Q: The target is a transmembrane protein from Methylococcaceae.

Target sequence: MISPDQSTRRRHVNKRLTRCAHRVWCKFINGCRPFRQWLVIPLLAVPLSGHAYAESASEAAVKTAFLYNFFKFIQWPQASDTPNGHNLCTTENDMLGDSPDVLKDKTIGDQPIVVLRGKGVNDLKDCHLVFIGATENAASILKKLNGLPIVTVSDQPGFIDLGGTISLLQSDNRLNFEINLAVANKNGVHIGAQLLKLAKRVITEQ

Starting minibinder sequence: SPDPTIYPGKGNRYLVKMAEEPNGGEDDDPDDPNAPRTIFVVVVDVKPDGSHTLEDRTFPSRAAMEAYRDQ

A model of the two together, with the target as the first chain:
Amino acid sequence: MISPDQSTRRRHVNKRLTRCAHRVWCKFINGCRPFRQWLVIPLLAVPLSGHAYAESASEAAVKTAFLYNFFKFIQWPQASDTPNGHNLCTTENDMLGDSPDVLKDKTIGDQPIVVLRGKGVNDLKDCHLVFIGATENAASILKKLNGLPIVTVSDQPGFIDLGGTISLLQSDNRLNFEINLAVANKNGVHIGAQLLKLAKRVITEQ
Amino acid sequence: SPDPTIYPGKGNRYLVKMAEEPNGGEDDDPDDPNAPRTIFVVVVDVKPDGSHTLEDRTFPSRAAMEAYRDQ
């Protein structure tokens, strides 16, 4: 799994940087047998693994902070109230690692945040906010949740166009978000002005 | 232009701004980083093992927030 280096530049750089190994078709040079082995081994061993893991951990932690912030500025209808607090649900392949566990000690007002991970599509109806993993079938999940007062969040490309409520946008070590206010209003969820002011884009038409 | 919602700090610290409110009756320069404000931030500190902490904090000015970020 390649960390989202926010572009395909890593792939392009690898193609350019393989100039040292560019003689793989060297029918013309032919005599350079033993040196090719040296170029392959040292380049593969060292740099890429550690770099990718550190970036992924930071990304998950920042996403978790945004999910926490969304609870602070969203009001659900009173019919959504539960005795246990505000349910933050994630789908099975959320890619967040252990990051959401820090929310279990957090409250919004006097209400705790209840973190419910790895939920299947049939188990989401009691959620206040659902984080949908980027590899999930978001269209199927959104269809199942249609009309319910549930805020959906994903970093999946095009999520807003599928009827999602909040799209997370990753670009060059920055995380922004867009909000479909028309979907939120149709589902009876109120999004506070402070959150709308921070959104990169707010969609008001269906 | 709008302020960024993430302020990368030193190491693996990230400041996610939630809100910023003026904190005084005087008409301070809105671009003065020392103007009195209440800036609400979520601080994320990521450790090498991938664990992190998440802490609500406030700062009395943009300069104070930026000094904390740069530590």

A: All structures and binding effects here are computed rather than measured, so read each as a prediction.

Q: Would K17M/M18G/E21T/V44E strengthen how the binder grips the target?

A: No, the predicted grip is far weaker. Binder Met18 lies against target Asn69, Lys72 and Phe73, and glycine leaves only glancing contact. Binder Met17 gains packing on target Leu198, while Thr21 makes no lasting contact. Binder Glu44 hydrogen-bonds to the backbone of target Val62 but brings a charge beside nonpolar Ala61. That charge and the missing Met18 side chain are both plausible costs.

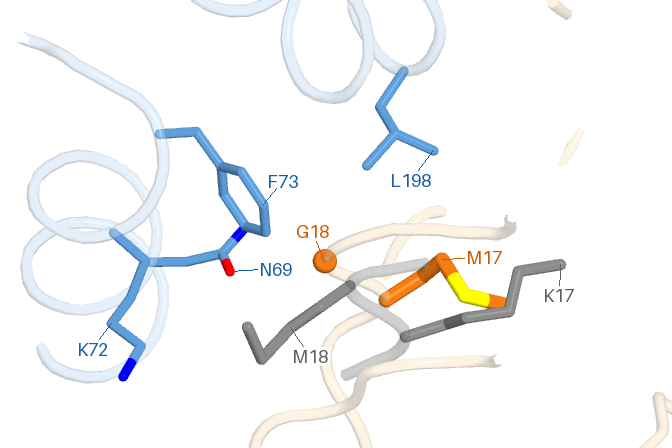
M18G and K17M near target Asn69, Lys72, Phe73 and Leu198, with old side chains gray, new ones orange and target residues blue. Each close-up shows one of several predicted models, with close polar atoms joined by dashes; the text goes by what most predictions agree on, which may be fewer bonds.

Q: Does N12D/L54R lose or gain affinity relative to the working design, still the starting sequence?

A: It is predicted to lose a great deal. Binder Leu54, on the fourth strand, nestles against target Ala65, Tyr68 and Val102, a hydrophobic patch that probably suits charged arginine poorly. Binder Asn12 is a loop residue with no stable contact. The variant cannot be placed reliably on the target, so its new contacts are unknown.

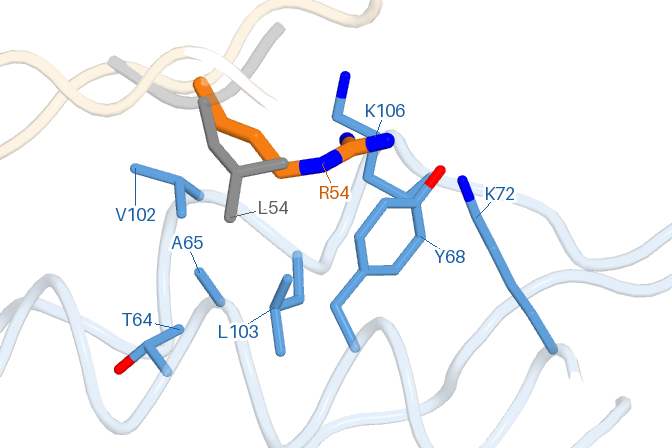
L54R laid onto the earlier design's pose, near target Ala65, Tyr68, Val102 and Lys106.

Q: Characterise the effect of A19L/L54R on binding.

A: Very unfavourable: modelled binding suffers badly, again without a dependable pose. Binder Ala19 only brushes target Gln194 before the change. Two poor variants now share L54R, which points to that change, although neither tests it alone.

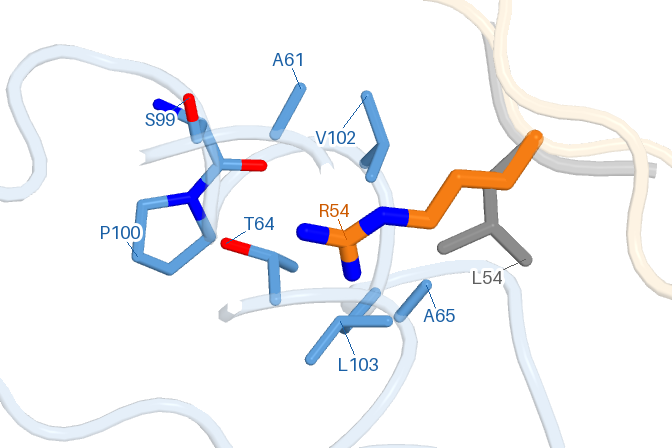
L54R overlaid on the earlier design's pose, near target Ala61, Thr64, Ala65 and Val102.

Q: Would E21G/D56G tighten the grip?

A: No, it is expected to weaken greatly, and no clear pose emerges. Binder Asp56 hydrogen-bonds to target Tyr68 and forms a salt bridge with Lys72, and glycine has no side chain for either. Binder Glu21 merely grazes target Gln194, but flexible glycines in two strands may also loosen the sheet.

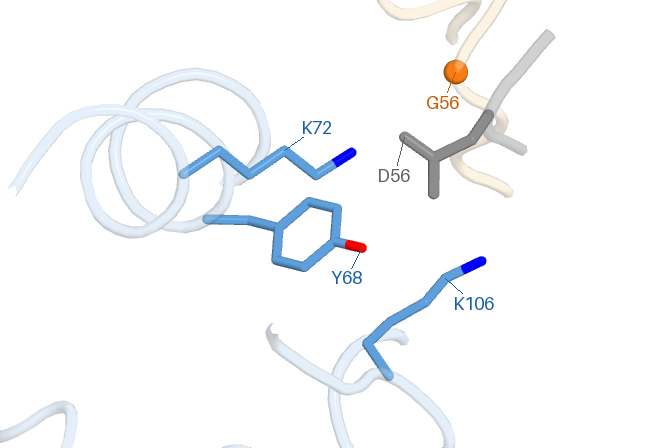
D56G with target Tyr68, Lys72 and Lys106.

Q: Does T5S/Y14S lose or gain affinity?

A: It loses predicted affinity. Binder Tyr14 hydrogen-bonds to target Ser58 and rests against Ser58 and Val62, whereas the much shorter serine holds no contact. Binder Ser5 also gives up threonine's faint touch on target Leu175 and Asn176. The tyrosine is probably the greater loss.

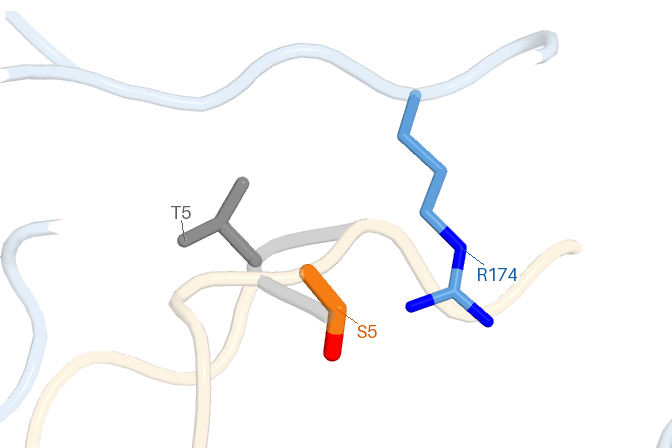
T5S near target Arg174, with the old binder laid onto the new pose.

Q: What is the effect of I6V/Y14T/A19I/D56M?

A: Strongly unfavourable in the prediction, with no trustworthy placement. Besides Ala19, three well-engaged binder residues are replaced: Ile6, which meets target Val62, Arg174 and Leu175; Tyr14, the partner of target Ser58; and Asp56, whose salt bridge to target Lys72 methionine cannot make. Their shares of the loss cannot be separated.

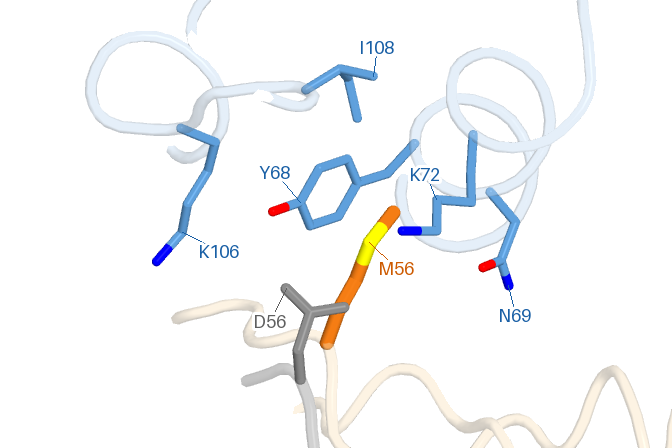
D56M with target Tyr68, Asn69, Lys72 and Lys106.

Q: Would I6Y/D56E strengthen the grip?

A: Yes, predicted binding strengthens, and this becomes the working design. On the binder's first strand, Tyr6 keeps isoleucine's partners, adds packing on target Asn173 and a hydrogen bond to its backbone, and makes a backbone hydrogen bond with Arg174. Binder Glu56 preserves the links to target Tyr68 and Lys72 with a longer side chain, and binder Val16 picks up target Ala65. The visible gains centre on Tyr6, but either change could contribute.

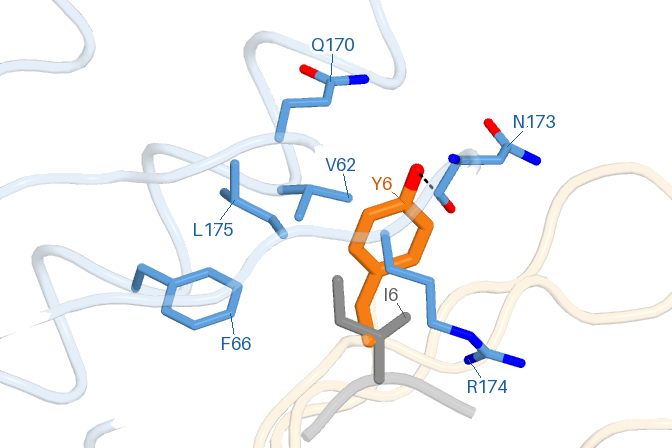
I6Y with target Val62, Asn173, Arg174 and Leu175.

Q: Does Y14T/V16M/V42F/V44I lose or gain affinity against that design?

A: It loses affinity in the model, despite wider packing. Binder Met16 adds target Asn69, binder Phe42 spreads from target Tyr68 to Ala65, Asn69 and Lys72, and binder Ile44 adds target Ala57 and Val62. However, binder Thr14 loses tyrosine's hold on target Ser58 and Val62, and binder Glu56 stops packing against target Tyr68. Extra bulk apparently fails to repay those losses, or itself crowds the target helix.

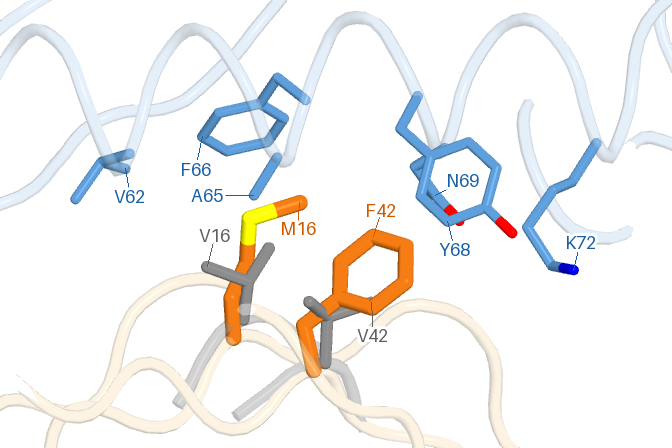
V16M and V42F with target Ala65, Phe66, Tyr68, Asn69 and Lys72.

Q: Characterise the effect of Y6F/V42L.

A: Neutral: computed binding is about the same, and the working design stays. Binder Phe6 loses tyrosine's hydrogen bonds but gains target Phe66, while binder Leu42 reaches target Ala65 as well as Tyr68. Either the new packing offsets the lost bonds, or those bonds matter little.

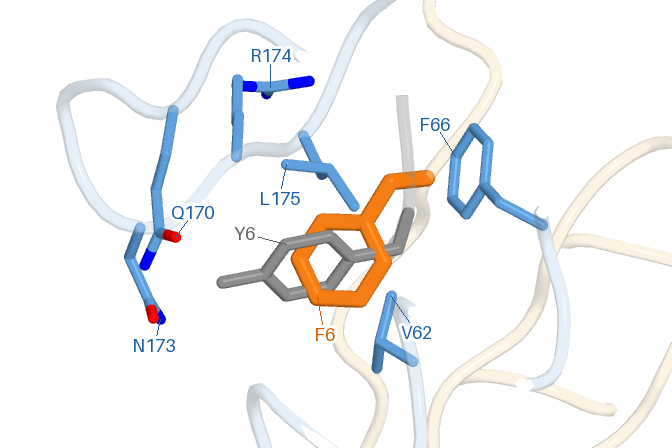
Y6F with target Val62, Phe66, Asn173, Arg174 and Leu175.

Q: Would Y7F/E56Q give a firmer grip?

A: No, the modelled grip weakens. Binder Gln56 still hydrogen-bonds to target Tyr68 and touches Lys72, but a neutral amide cannot form the salt bridge. Binder Phe7 loses only a marginal contact with target Arg174. Since glutamine is so close to glutamate in shape, this suggests the negative charge itself matters.

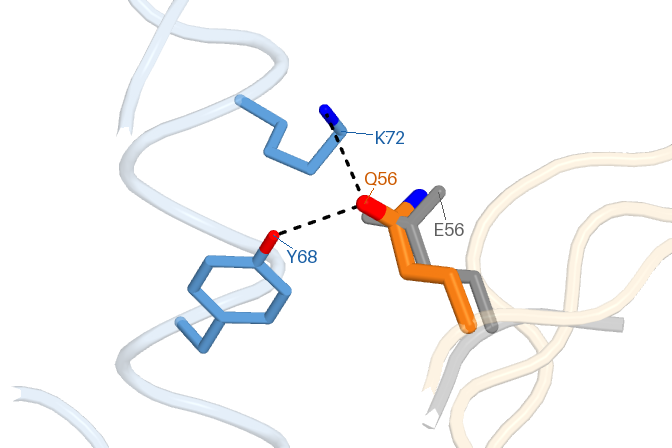
E56Q with target Tyr68 and Lys72.

Q: Does T5V/Y6V lose or gain affinity?

A: It gains predicted affinity, and both changes enter the working design alongside Glu56. Binder Thr5 lies along target Arg174, Leu175 and Asn176, whereas the nonpolar Val5 meets target Phe66 and Phe177. Binder Val6 gives up target Asn173 and Arg174, keeps Val62 and Leu175, and adds Phe66. Binder Val46 also gains target Ala57. Covering the two phenylalanines seems worth more than tyrosine's hydrogen bonds, though the credit belongs to the pair of changes.

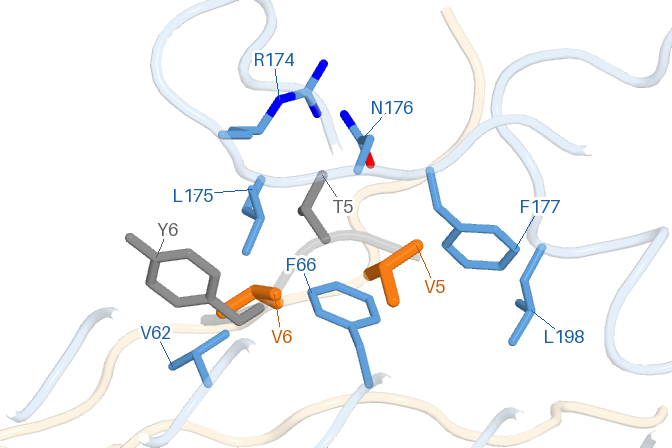
Y6V and T5V with target Val62, Phe66, Leu175 and Phe177.

Q: How does K17Y/V46G affect binding?

A: Very unfavourably: predicted binding falls sharply. Binder Tyr17 rests on target Leu198, as Lys17 does in the working design, so the ring finds no new partner. Binder Gly46 loses target Ala57, and binder Val5 slips off target Phe177. Glycine may also destabilise the third strand, but these modest contact changes do not fully explain the drop.

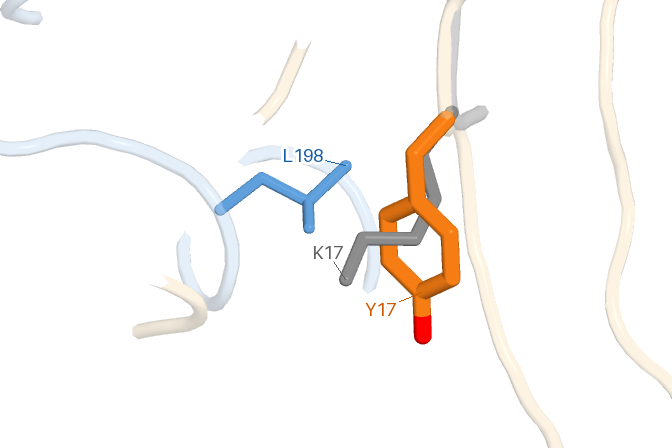
K17Y with target Leu198.

Q: Would A19R/E21R strengthen the grip?

A: No, it is predicted to be much weaker. In the working design, binder Ala19 fits against target Phe73 and Gln194, and binder Glu21 forms a salt bridge with target Lys197. Of those partners, Arg19 keeps only Gln194, and Arg21 has none. Reversing the charge near a lysine probably hurts, as may crowding out the Phe73 contact.

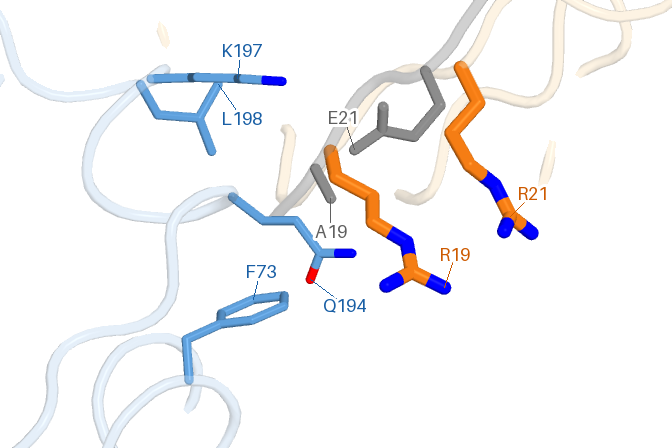
A19R and E21R with target Phe73, Gln194, Lys197 and Leu198.

Q: Does G9L/E21D lose or gain affinity?

A: Its computed affinity drops. Binder Asp21 keeps the charge but loses the bridge to target Lys197 and only skims Gln194, presumably because it is one carbon shorter. Binder position 9 has no settled contact with either residue. Elsewhere, binder Val5 and Met18 gain contacts while Leu54 leaves target Tyr68, so reach may not be the whole explanation.

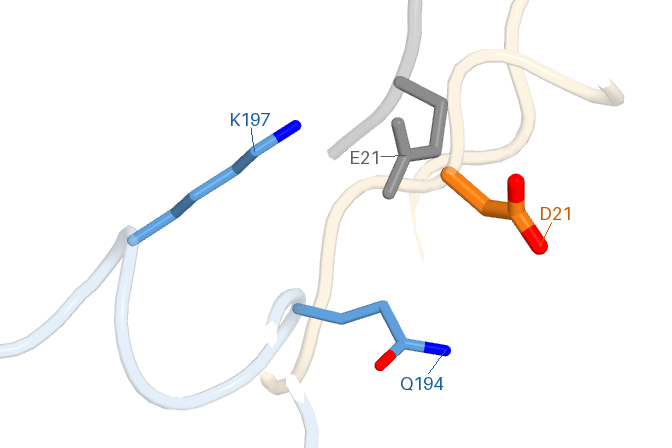
E21D with target Gln194 and Lys197.

Q: Characterise the effect of V6M/V16L.

A: Unfavourable: modelled binding suffers. Binder Met6 trades target Val62 for Arg174, and binder Leu16 meets the same target Ala65 and Phe66 as valine does. Although binder Val5 gains target Leu198, the compact valines may fit better here, and their branched shape generally suits strands.

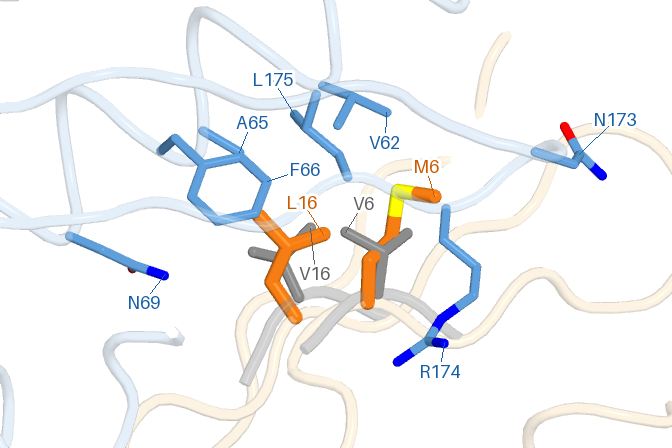
V6M and V16L with target Val62, Ala65, Phe66, Arg174 and Leu175.

Q: Would N23D/H52Y/E56D/S61N tighten the grip?

A: No, the expected grip is weaker. Binder Tyr52 keeps histidine's contacts with target Ala61, Ser99 and Val102, and adds Thr64 and hydrogen bonds to Ser99. Binder Asp56 retains its links to target Tyr68 and Lys72, and binder loop positions 23 and 61 stay out of steady contact. Binder Leu54 loses target Tyr68, but the contacts do not really explain this result.

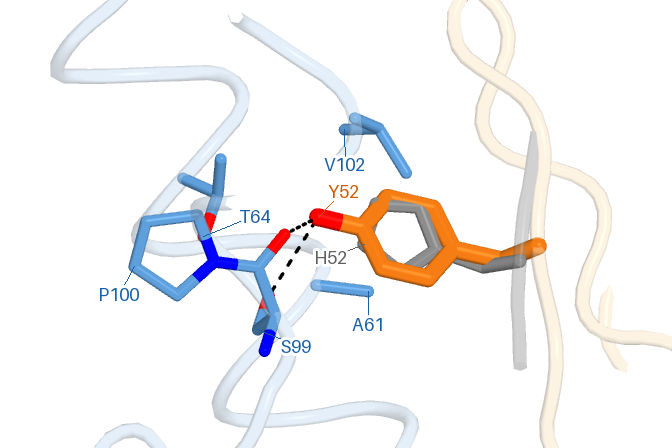
H52Y with target Ala61, Thr64, Ser99 and Val102.

Q: Does P2D/F40M/H52F/P60T lose or gain affinity?

A: It gains predicted affinity and becomes the working design. Binder Asp2 turns proline's packing against target Lys200 into a salt bridge, and binder Ser1 forms backbone-to-backbone hydrogen bonds with target Ala199 and Lys200. Binder Phe52 keeps histidine's partners and adds target Thr64, while binder Lys17 gains a backbone hydrogen bond to target Asn69. Binder positions 40 and 60 have no lasting contact before or after. Asp2 and Phe52 are the likeliest contributors, though neither is isolated. Binder Leu54 loses target Tyr68 here too, so that loss alone is unlikely to explain the previous variant.

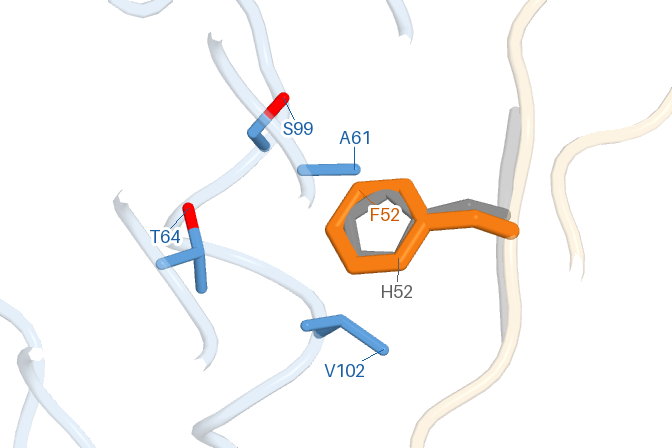
H52F with target Ala61, Thr64, Ser99 and Val102.

Q: Which design is best overall?

A: This one, predicted to bind far better than the start. It carries P2D/T5V/I6V/F40M/H52F/D56E/P60T.

Final sequence: SDDPVVYPGKGNRYLVKMAEEPNGGEDDDPDDPNAPRTIMVVVVDVKPDGSFTLEERTFTSRAAMEAYRDQ

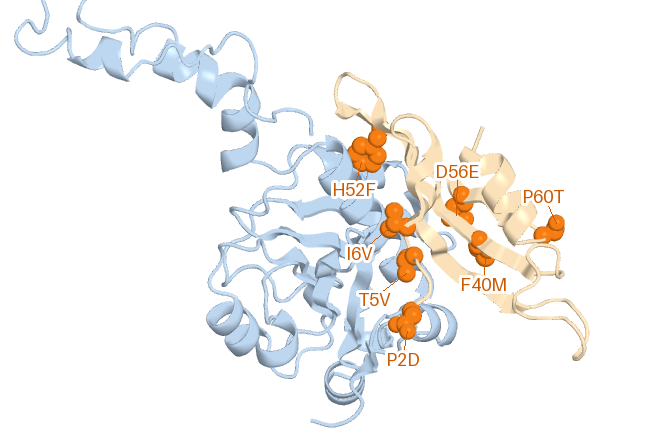
The whole final complex, with the target pale blue, the binder pale orange and side chains that differ from the start as orange spheres.

Q: What does this target want from a binder?

A: The predictions favour a close-fitting hydrophobic centre. Binder valines at 5, 6 and 16 surround target Phe66 and between them reach Val62, Ala65, Leu175 and Phe177. Binder Met18 covers target Asn69, Lys72 and Phe73, with a small alanine beside it at 19. Binder Phe52 and Leu54 span from target Ala61 and Ala65 to Val102, and binder Tyr14 offers both a ring and a hydrogen bond to target Ser58.

Around that centre, they favour acids that reach the target's lysines: binder Asp2 for Lys200, Glu21 for Lys197, and glutamate or aspartate at 56 for Lys72.

They disfavour variants with binder arginines at 19, 21 or 54, glutamate at 44, an uncharged residue at 56, a small one at 14, or glycine in place of a contacting strand residue. Added bulk or hydrogen bonds do not reliably improve predicted binding. Because every variant combines changes, each preference at a single position remains an inference.